Substitutions in a nanobody against a bacterial transporter subunit

The target was the ATP-binding subunit of a bacterial leucine/isoleucine/valine transporter. Its site combined a nonpolar patch (Ala90, Met91, Leu98, Met99, Phe102, Ile111) with acidic residues (Glu94, Glu95, Asp132) and arginines (Arg105, Arg108, Arg130), spread over helices and loops.

Target sequence: MLKLENVVAGYGRTRILNGVSMNVPSGGLVALLGGNGTGKSTTLKSIVGLVAVQQGQVELNGNAINAVPAEERVAHGLSLVPQGKEVFSAMSVEENLLMGAFHRRRDRKMIAEDLEGIYGRFRRLKERRRVDAGLLSGGERQMLSIGRSLMARPSVLLLDEPSAALAPRVVEEIAEAILNLRSLGLTLLLVEQNVGMALDIADYIYVIRGGRIAYEREVGSGIAMEELQEFYLGAERH

Starting nanobody: DVQLQASGGGSVQAGGSLRLSCVASQNISSFLPVGWYRQVPGSQRERVALILFELILYAGSVEGRFTISRDNAKNSIYLQMNNLKPEDSAVYYCRAVSRTQYWGQGTQVTVSS

Predicted structure:
């Protein structure tokens, strides 16, 4: 269970989050929707400790983690798939995956088993496992970035705009891959601008605007795509 | 610019041993991964052994017979090869990775029956 309670955060004197509250239930898939500059990435960075929480708290499984240093939060089960699809270009696909297990690097047998599990889920990565990661397509890099984050054995996976700059067919593949991660028992938080993708795979949505939650709804409760898009594109409700 | 100098190859009878050395022109303590590869003419280069943090991986065909190690004080990577077989005959290349990857020039290993 990941919970944000009245989180205020920003950079120096600039407040980006202005009291964000949201719940991500264990085993759930929650989407945080918003345009650029609304606080989506800052929300993720506050959770992983890259941006200081000035007020409120971030809770993981009932425990506040505000004071936990960012480098220790991965050991608490938090893993981030960052925007940008960055890879270690001079390392192979397999070497990139193994880098994800750095914090547990002494557990050689389990790392080998997890690697085989990744290859079972991401067959394209297995096929390309000896290829330098710098030669991968954008979709392949996104899959590698997800796989590398899974090698940390997270309980909570945070995904920062995984569909960004990808063709629609590749977006569908990424969405299916993310949805299938639920069979691992993962708690998933997806930040996105792609409303369609979010509605296809999320249990619950939040819309962030101006650093505040402006809208929230359980998916499947009668939400019209047109209503959500108008709300998402429109400024504040009044 | 990092240069890797591989040495220690040669001819040996089956069952024999060789120790390959790879000396870097500068400190490689921060390089990840480091490893040894081999190539038989007409085939692709294959990974023999790899060090990544405390994780050490071997090709199945050499496990139990080969040992990779590194000595950061000497800027060196080693491959101890025991109980050599004719199928181990190849050119062996060391590799070390930082922001880019570096390869040694290769050292020939020939194992006769």
């Amino acid at each position: 269970m990941l919970k944000l309670e009245n989180v205020v955060a920003g950079y120096g004197r600039t407040r980006i989050l202005n009291g964000v509250s949201m719940n991500v239930p264990s085993g759930g898939l929650v989407a945080l929707l918003g345009g650029n500059g609304t606080g989506k990435s800052t929300t993720l960075k506050s959770i992983v400790g890259l941006v200081a929480v000035q007020q409120g708290q971030v809770e993981l499984n009932g425990n506040a983690i505000n004071a936990v240093p960012a480098e220790e939060r991965v050991a608490h089960g938090l893993s981030l798939v960052p925007q940008g699809k960055e890879v270690f270009s001079a390392m192979s696909v397999e070497e990139n995956l193994l880098m994800g297990a750095f914090h547990r690097r002494r557990d050689r047998k389990m790392i080998a088993e997890d690697l085989e599990g990744i290859y079972g889920r991401f067959r394209r990565l297995k096929e390309r496992r000896r290829v330098d990661a710098g030669l991968l397509s954008g979709g392949e890099r996104q899959m590698l970035s997800i796989g590398r984050s899974l090698m940390a054995r997270p309980s909570v996976l945070l995904l920062d705009e995984p569909s960004a700059a990808l063709a629609p067919r590749v977006v569908e593949e990424i969405a299916e891959a993310i949805l299938n991660l639920r069979s691992l028992g993962l708690t998933l938080l997806l930040v996105e601008q792609n409303v369609g993708m979010a509605l296809d795979i999320a249990d619950y949505i939040y819309v962030i605007r101006g650093g505040r939650i402006a809208y929230e709804r359980e998916v499947g409760s009668g939400i019209a795509m047109e209503e959500l898009q108008e709300f998402y594109l429109g400024a504040e409700r009044h | 610019d990092v240069q890797l100098q591989a040495s220690g190859g040669g001819s040996v009878q089956a069952g024999g041993s060789l120790r390959l050395s790879c000396v870097a022109s500068q400190n490689i303590s921060s390089f990840l991964p480091v490893g040894w590869y081999r190539q038989v003419p007409g085939s692709q280069r294959e990974r023999v052994a790899l060090i990544l943090f405390e994780l050490i991986l071997y090709a199945g065909s050499v496990e139990g017979r080969f040992t990779i190690s590194r000595d950061n004080a000497k800027n060196s990577i080693y491959l101890q090869m025991n109980n050599l077989k004719p199928e181990d005959s190849a050119v062996y290349y060391c590799r070390a990775v930082s922001r880019t990857q570096y390869w040694g020039q290769g050292t020939q290993v020939t194992v006769s029956s």

All structures and binding outcomes here were computed from models, and none was measured. Numbering runs sequentially along each chain, not by an antibody scheme. Every substitution was in the nanobody, and each variant was built on and compared with the best design so far.

The P33L and L52F form was predicted to perform far worse than the starting design. The nanobody's Pro33, in CDR1, had packed on the target's Met91 and Glu95, and its Leu52, in CDR2, on Leu98 and Met99. The variant had no reliable pose, so crowding by the larger side chains was only a possibility.

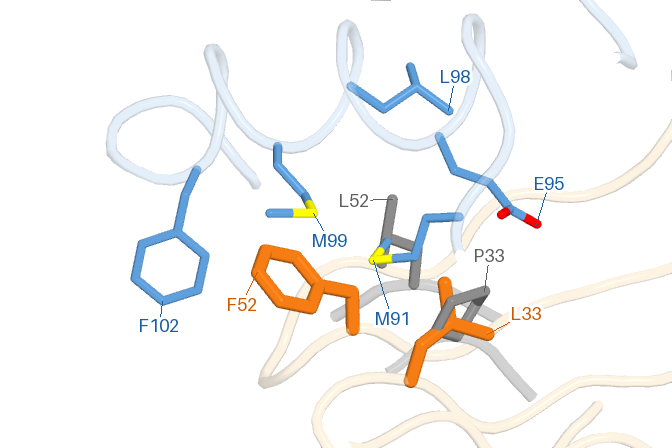
P33L and L52F near the target's Met91, Glu95, Leu98 and Met99, with old side chains gray, new ones orange and target residues blue. Here and below, any dashes link polar atoms that lie close in one sampled model; the description keeps to bonds found in a majority of the models.

The F53W and V97I variant's affinity was estimated to be far lower. Phe53, in CDR2, had lain against the target's Met99, Phe102 and Arg105, and Val97, in CDR3, against Ala90. Both substitutions added bulk at existing contacts, and the complex could not be modeled with confidence.

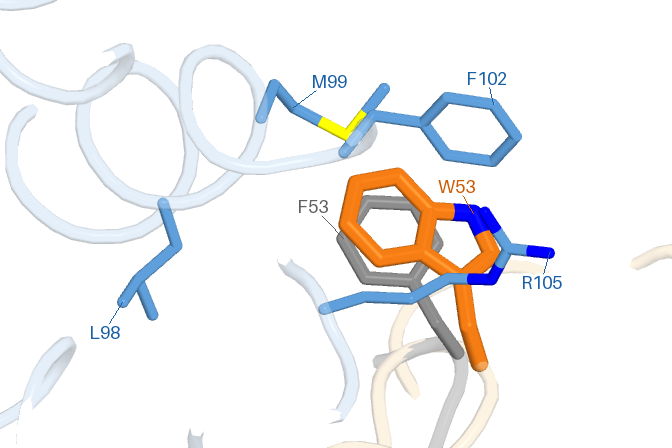
F53W beside the target's Leu98, Met99, Phe102 and Arg105.

Scoring F31I with L50M suggested better binding, and both were carried forward. In CDR1, Phe31 had made no lasting contact, whereas Ile31 packed on the target's Phe102. In CDR2, Met50 rested on the target's Glu95, which Leu50 had only grazed. The nanobody's Phe53 also gained Leu98 and its Leu55 gained Ile111, though Val97 left Ala90. Fuller nonpolar coverage probably helped.

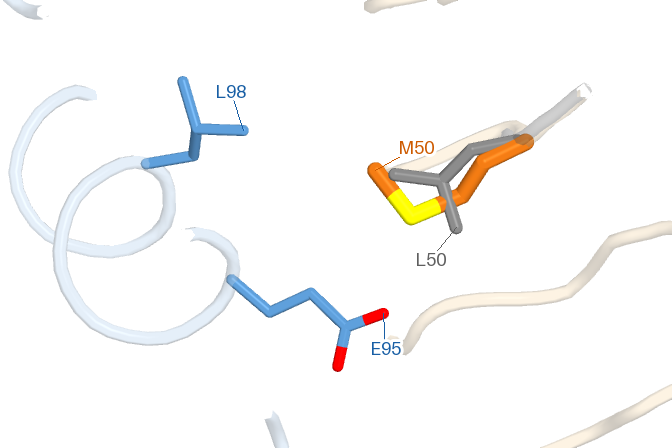
L50M beside the target's Glu95 and Leu98.

Together, F53L and L55A sharply lowered predicted binding. Between them, these CDR2 residues had covered the target's Leu98, Met99, Phe102, Arg105, Arg108 and Ile111. No dependable pose emerged, but shrinking both plausibly left too little surface to bury against that patch.

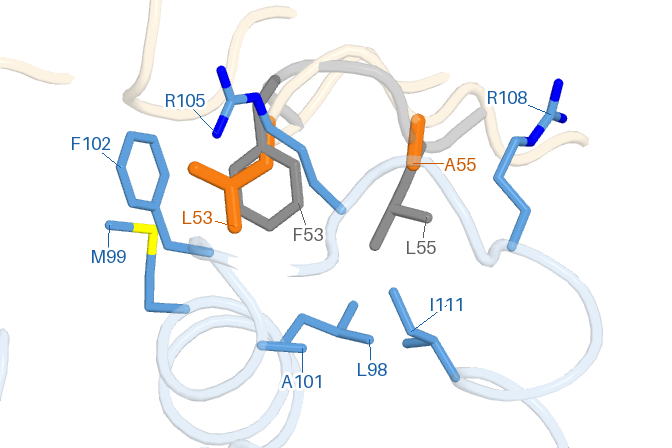
F53L and L55A near the target's Leu98, Met99, Phe102 and Arg108.

The F53Y and S98A form was predicted to perform better and became the best design so far. Tyr53 kept all of the phenylalanine's packing and added a hydrogen bond to the backbone of the target's Leu98. The nanobody's Glu54 lost a salt bridge to Arg106, and its Leu55 lost Ile111. Neither serine nor alanine at CDR3 position 98 made steady contact, so the new hydroxyl was the likelier cause, though it was not tested alone.

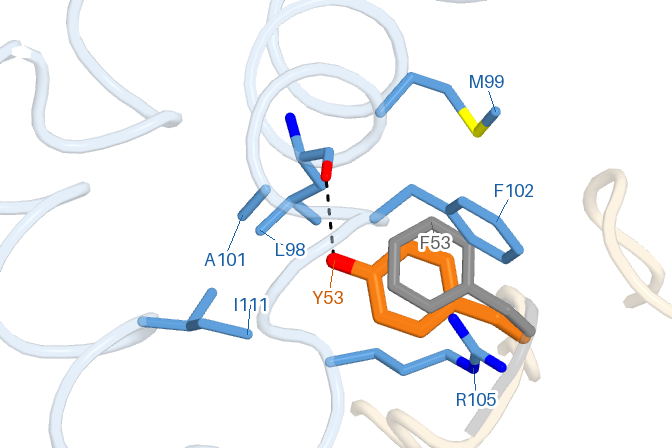
F53Y among the target's Leu98, Met99, Phe102 and Arg105.

Affinity with E54W and L57N was estimated to be much lower. In CDR2, Glu54 had only brushed the target's Arg105, Arg106 and Arg108, and Leu57 its Glu94 and Leu98. Such light contacts did not explain the drop, and the variant's placement was uncertain.

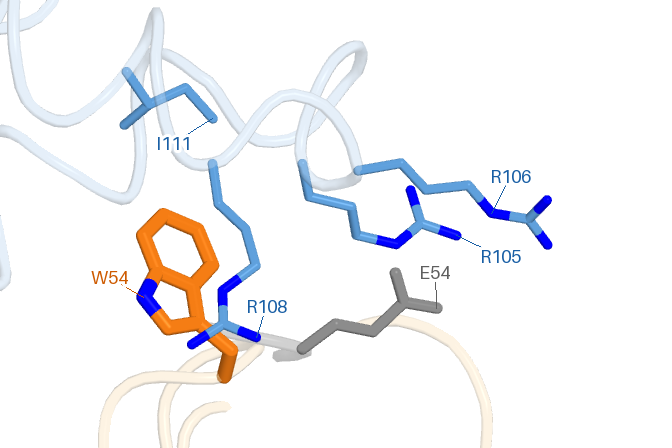
E54W near the target's Arg105, Arg106 and Arg108.

Scoring R95K with V97W suggested far poorer binding. The nanobody's Arg95, in CDR3, had formed a salt bridge with the target's Glu95 and a hydrogen bond to the Ala90 backbone, while Val97 now sat on Met91. Lysine might not bridge both partners as arginine did, and tryptophan might not fit, but there was no trustworthy pose to check.

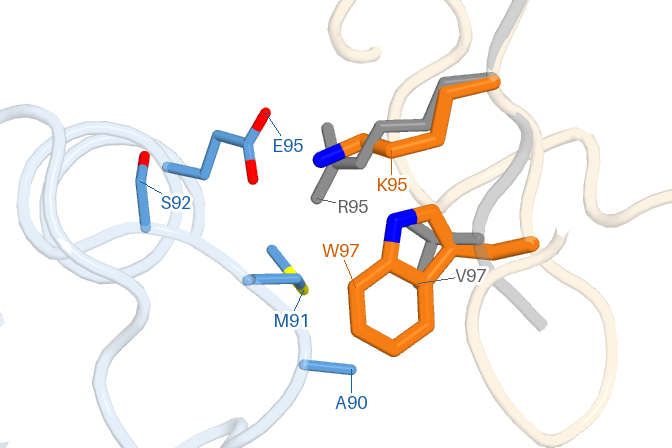
R95K and V97W laid onto the earlier design's pose, near the target's Ala90, Met91 and Glu95.

Here P33E with T100L greatly lowered predicted binding. Glu33 gave up proline's contact with the target's Met91 and brought a negative charge close to Glu95, which probably caused repulsion. In CDR3, Leu100 skimmed the target's Ala90 just as threonine had. The nanobody's Ile31 lost Phe102 and its Val97 shifted from Met91 to Ala90, and new polar contacts from Arg47 and Gln101 did not compensate.

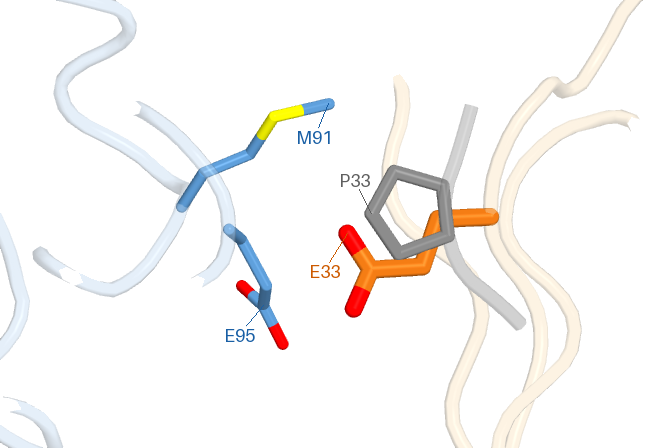
P33E beside the target's Met91 and Glu95.

The P33K and Y53W form was expected to perform far worse. It replaced the proline on the target's Met91 and Glu95 and removed the hydroxyl bonded to Leu98, leaving no credible pose. A positive charge near Glu95 might seem attractive, but its effect could not be separated from that of the tryptophan, which had already appeared in a poor variant.

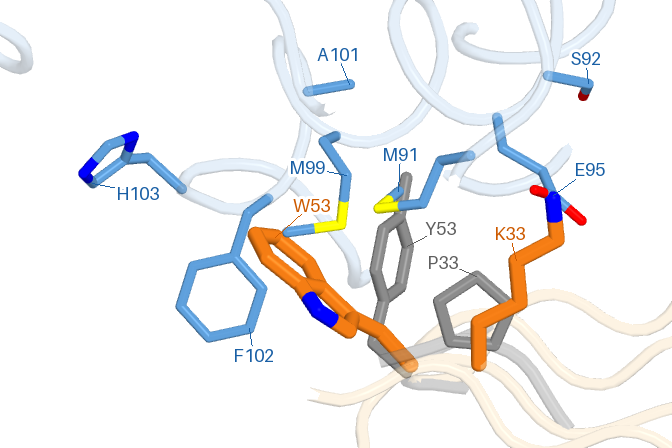
P33K and Y53W laid onto the earlier design's pose, near the target's Met91, Glu95, Met99 and Phe102.

The M50R and Q101Y variant's affinity was estimated to be far lower. Met50 had packed on the target's Glu95, and Gln101, in CDR3, had hydrogen-bonded to Asp132. With the pose unresolved, a poorly accommodated charge and the loss of that bond both remained possible explanations.

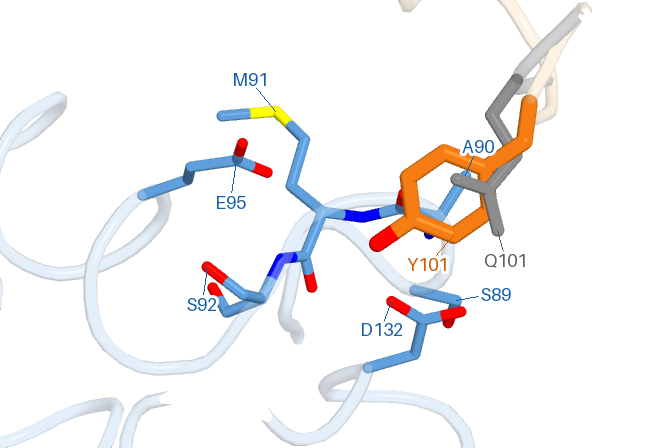
Q101Y laid onto the earlier design's pose, near the target's Ala90, Met91 and Asp132.

Scoring L55V with V97L suggested much poorer binding. The shorter Val55 touched the target's Ile111 but lost Leu98 and Arg108. Leu97 reached Ala90 as well as Met91, and the nanobody's Glu54 regained its salt bridge with Arg106. Those gains were not enough, perhaps because leucine's reach at position 55 mattered more.

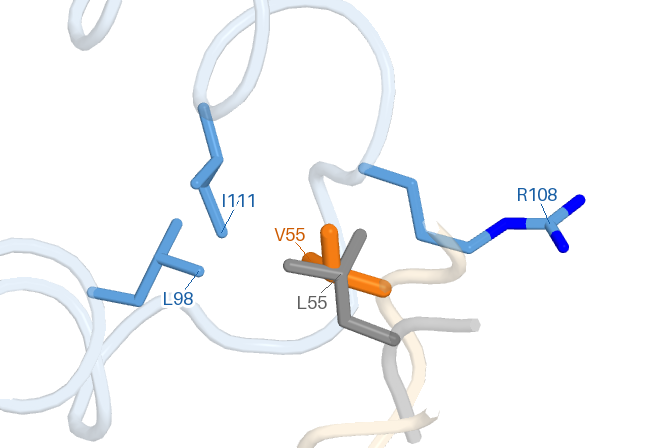
L55V near the target's Leu98, Arg108 and Ile111.

Here M50L with L52I raised predicted binding, and both were kept. Position 50 returned to its original leucine and only light contact, while Ile52 held the target's Leu98 and Met99 and added Glu95. Isoleucine, which branches closer to the backbone, seemed to take over the packing that Met50 had supplied.

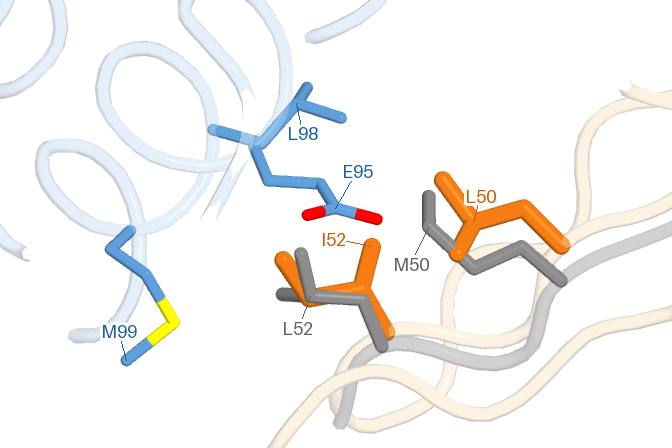
M50L and L52I beside the target's Glu95, Leu98 and Met99.

The I31L and T100F form was predicted to perform worse. Leu31 still packed on the target's Phe102, and Phe100 made only the same glancing contact with Ala90 as threonine. The contacts offered no explanation.

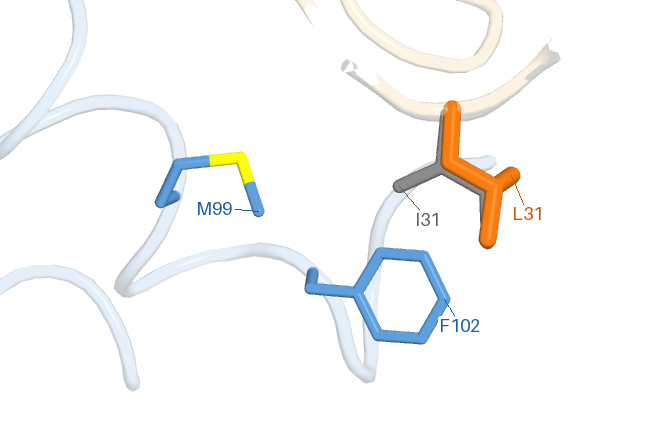
I31L near the target's Met99 and Phe102.

Affinity with P33L and I52V was estimated to be far lower. Leu33 retained proline's partners, but the smaller Val52 kept only the target's Leu98, losing Glu95 and Met99. The target's Phe102 passed from Ile31 to Leu32, and the nanobody's Tyr37 gained a hydrogen bond to Glu95. Thinner packing and a shifted CDR1 may both have contributed.

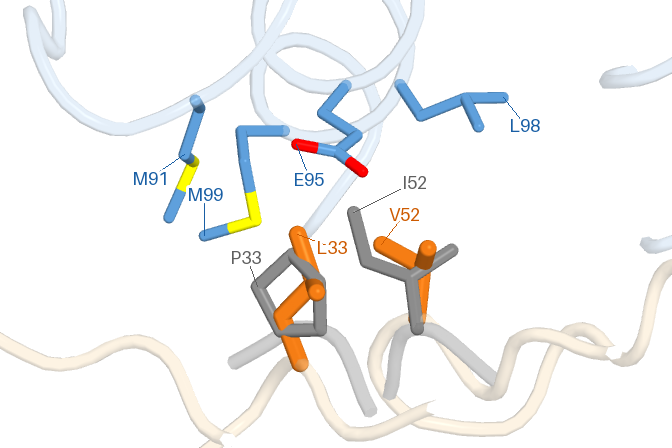
P33L and I52V near the target's Met91, Glu95, Leu98 and Met99.

Scoring P33Y with I52N suggested far poorer binding, with no convincing pose. A bulky ring replaced the compact proline on the target's Met91 and Glu95, and a polar amide replaced the isoleucine on Leu98 and Met99. Either could have disrupted the fit.

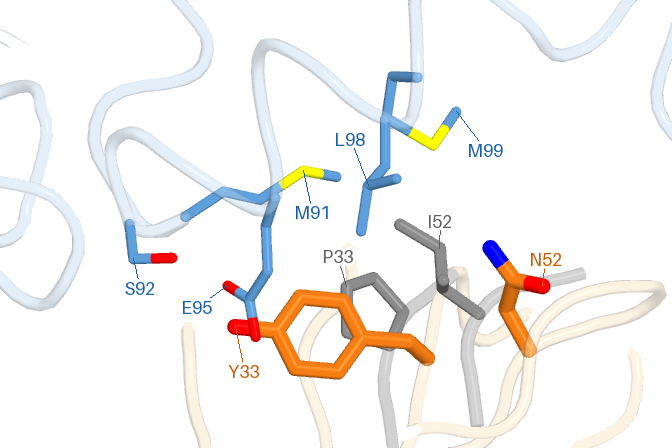
P33Y and I52N laid onto the earlier design's pose, near the target's Met91, Glu95, Leu98 and Met99.

The best design overall carried F31I, L52I, F53Y and S98A. It had a confidently modeled interface and was predicted to bind far better than the start.

Final nanobody: DVQLQASGGGSVQAGGSLRLSCVASQNISSILPVGWYRQVPGSQRERVALIIYELILYAGSVEGRFTISRDNAKNSIYLQMNNLKPEDSAVYYCRAVARTQYWGQGTQVTVSS

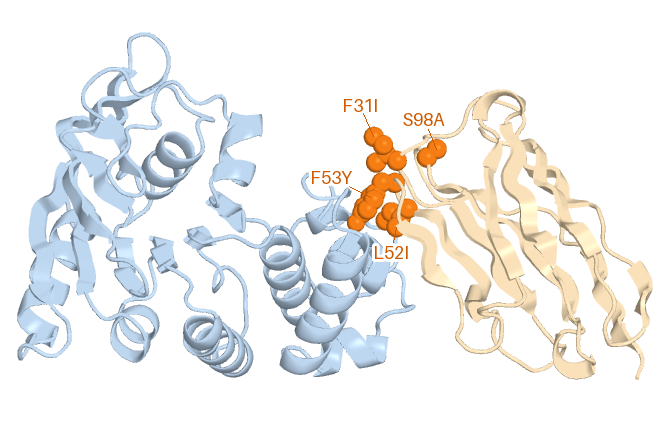
The final complex, with the target pale blue, the nanobody pale orange and side chains that differ from the start as orange spheres.

For this target, the predictions favored closely fitted nonpolar packing with a few polar anchors. In CDR2, that meant isoleucine at 52 on the target's Glu95, Leu98 and Met99, tyrosine at 53 covering Met99, Phe102 and Arg105 while bonding to the Leu98 backbone, and leucine at 55 on Leu98 and Arg108. Ile31 covered the target's Phe102, while Leu32, Pro33 and Val97 gathered around its Met91. The anchors were the nanobody's framework Arg47 to Glu94, its Arg95 to Glu95 and the Ala90 backbone, and its Gln101 to Asp132.

The predictions disfavored variants that replaced Pro33, enlarged Val97, shortened Ile52 or Leu55, put tryptophan or leucine at 53, or altered Arg95 or Gln101. Because substitutions always came in pairs, these were patterns, and no single one was shown to be responsible.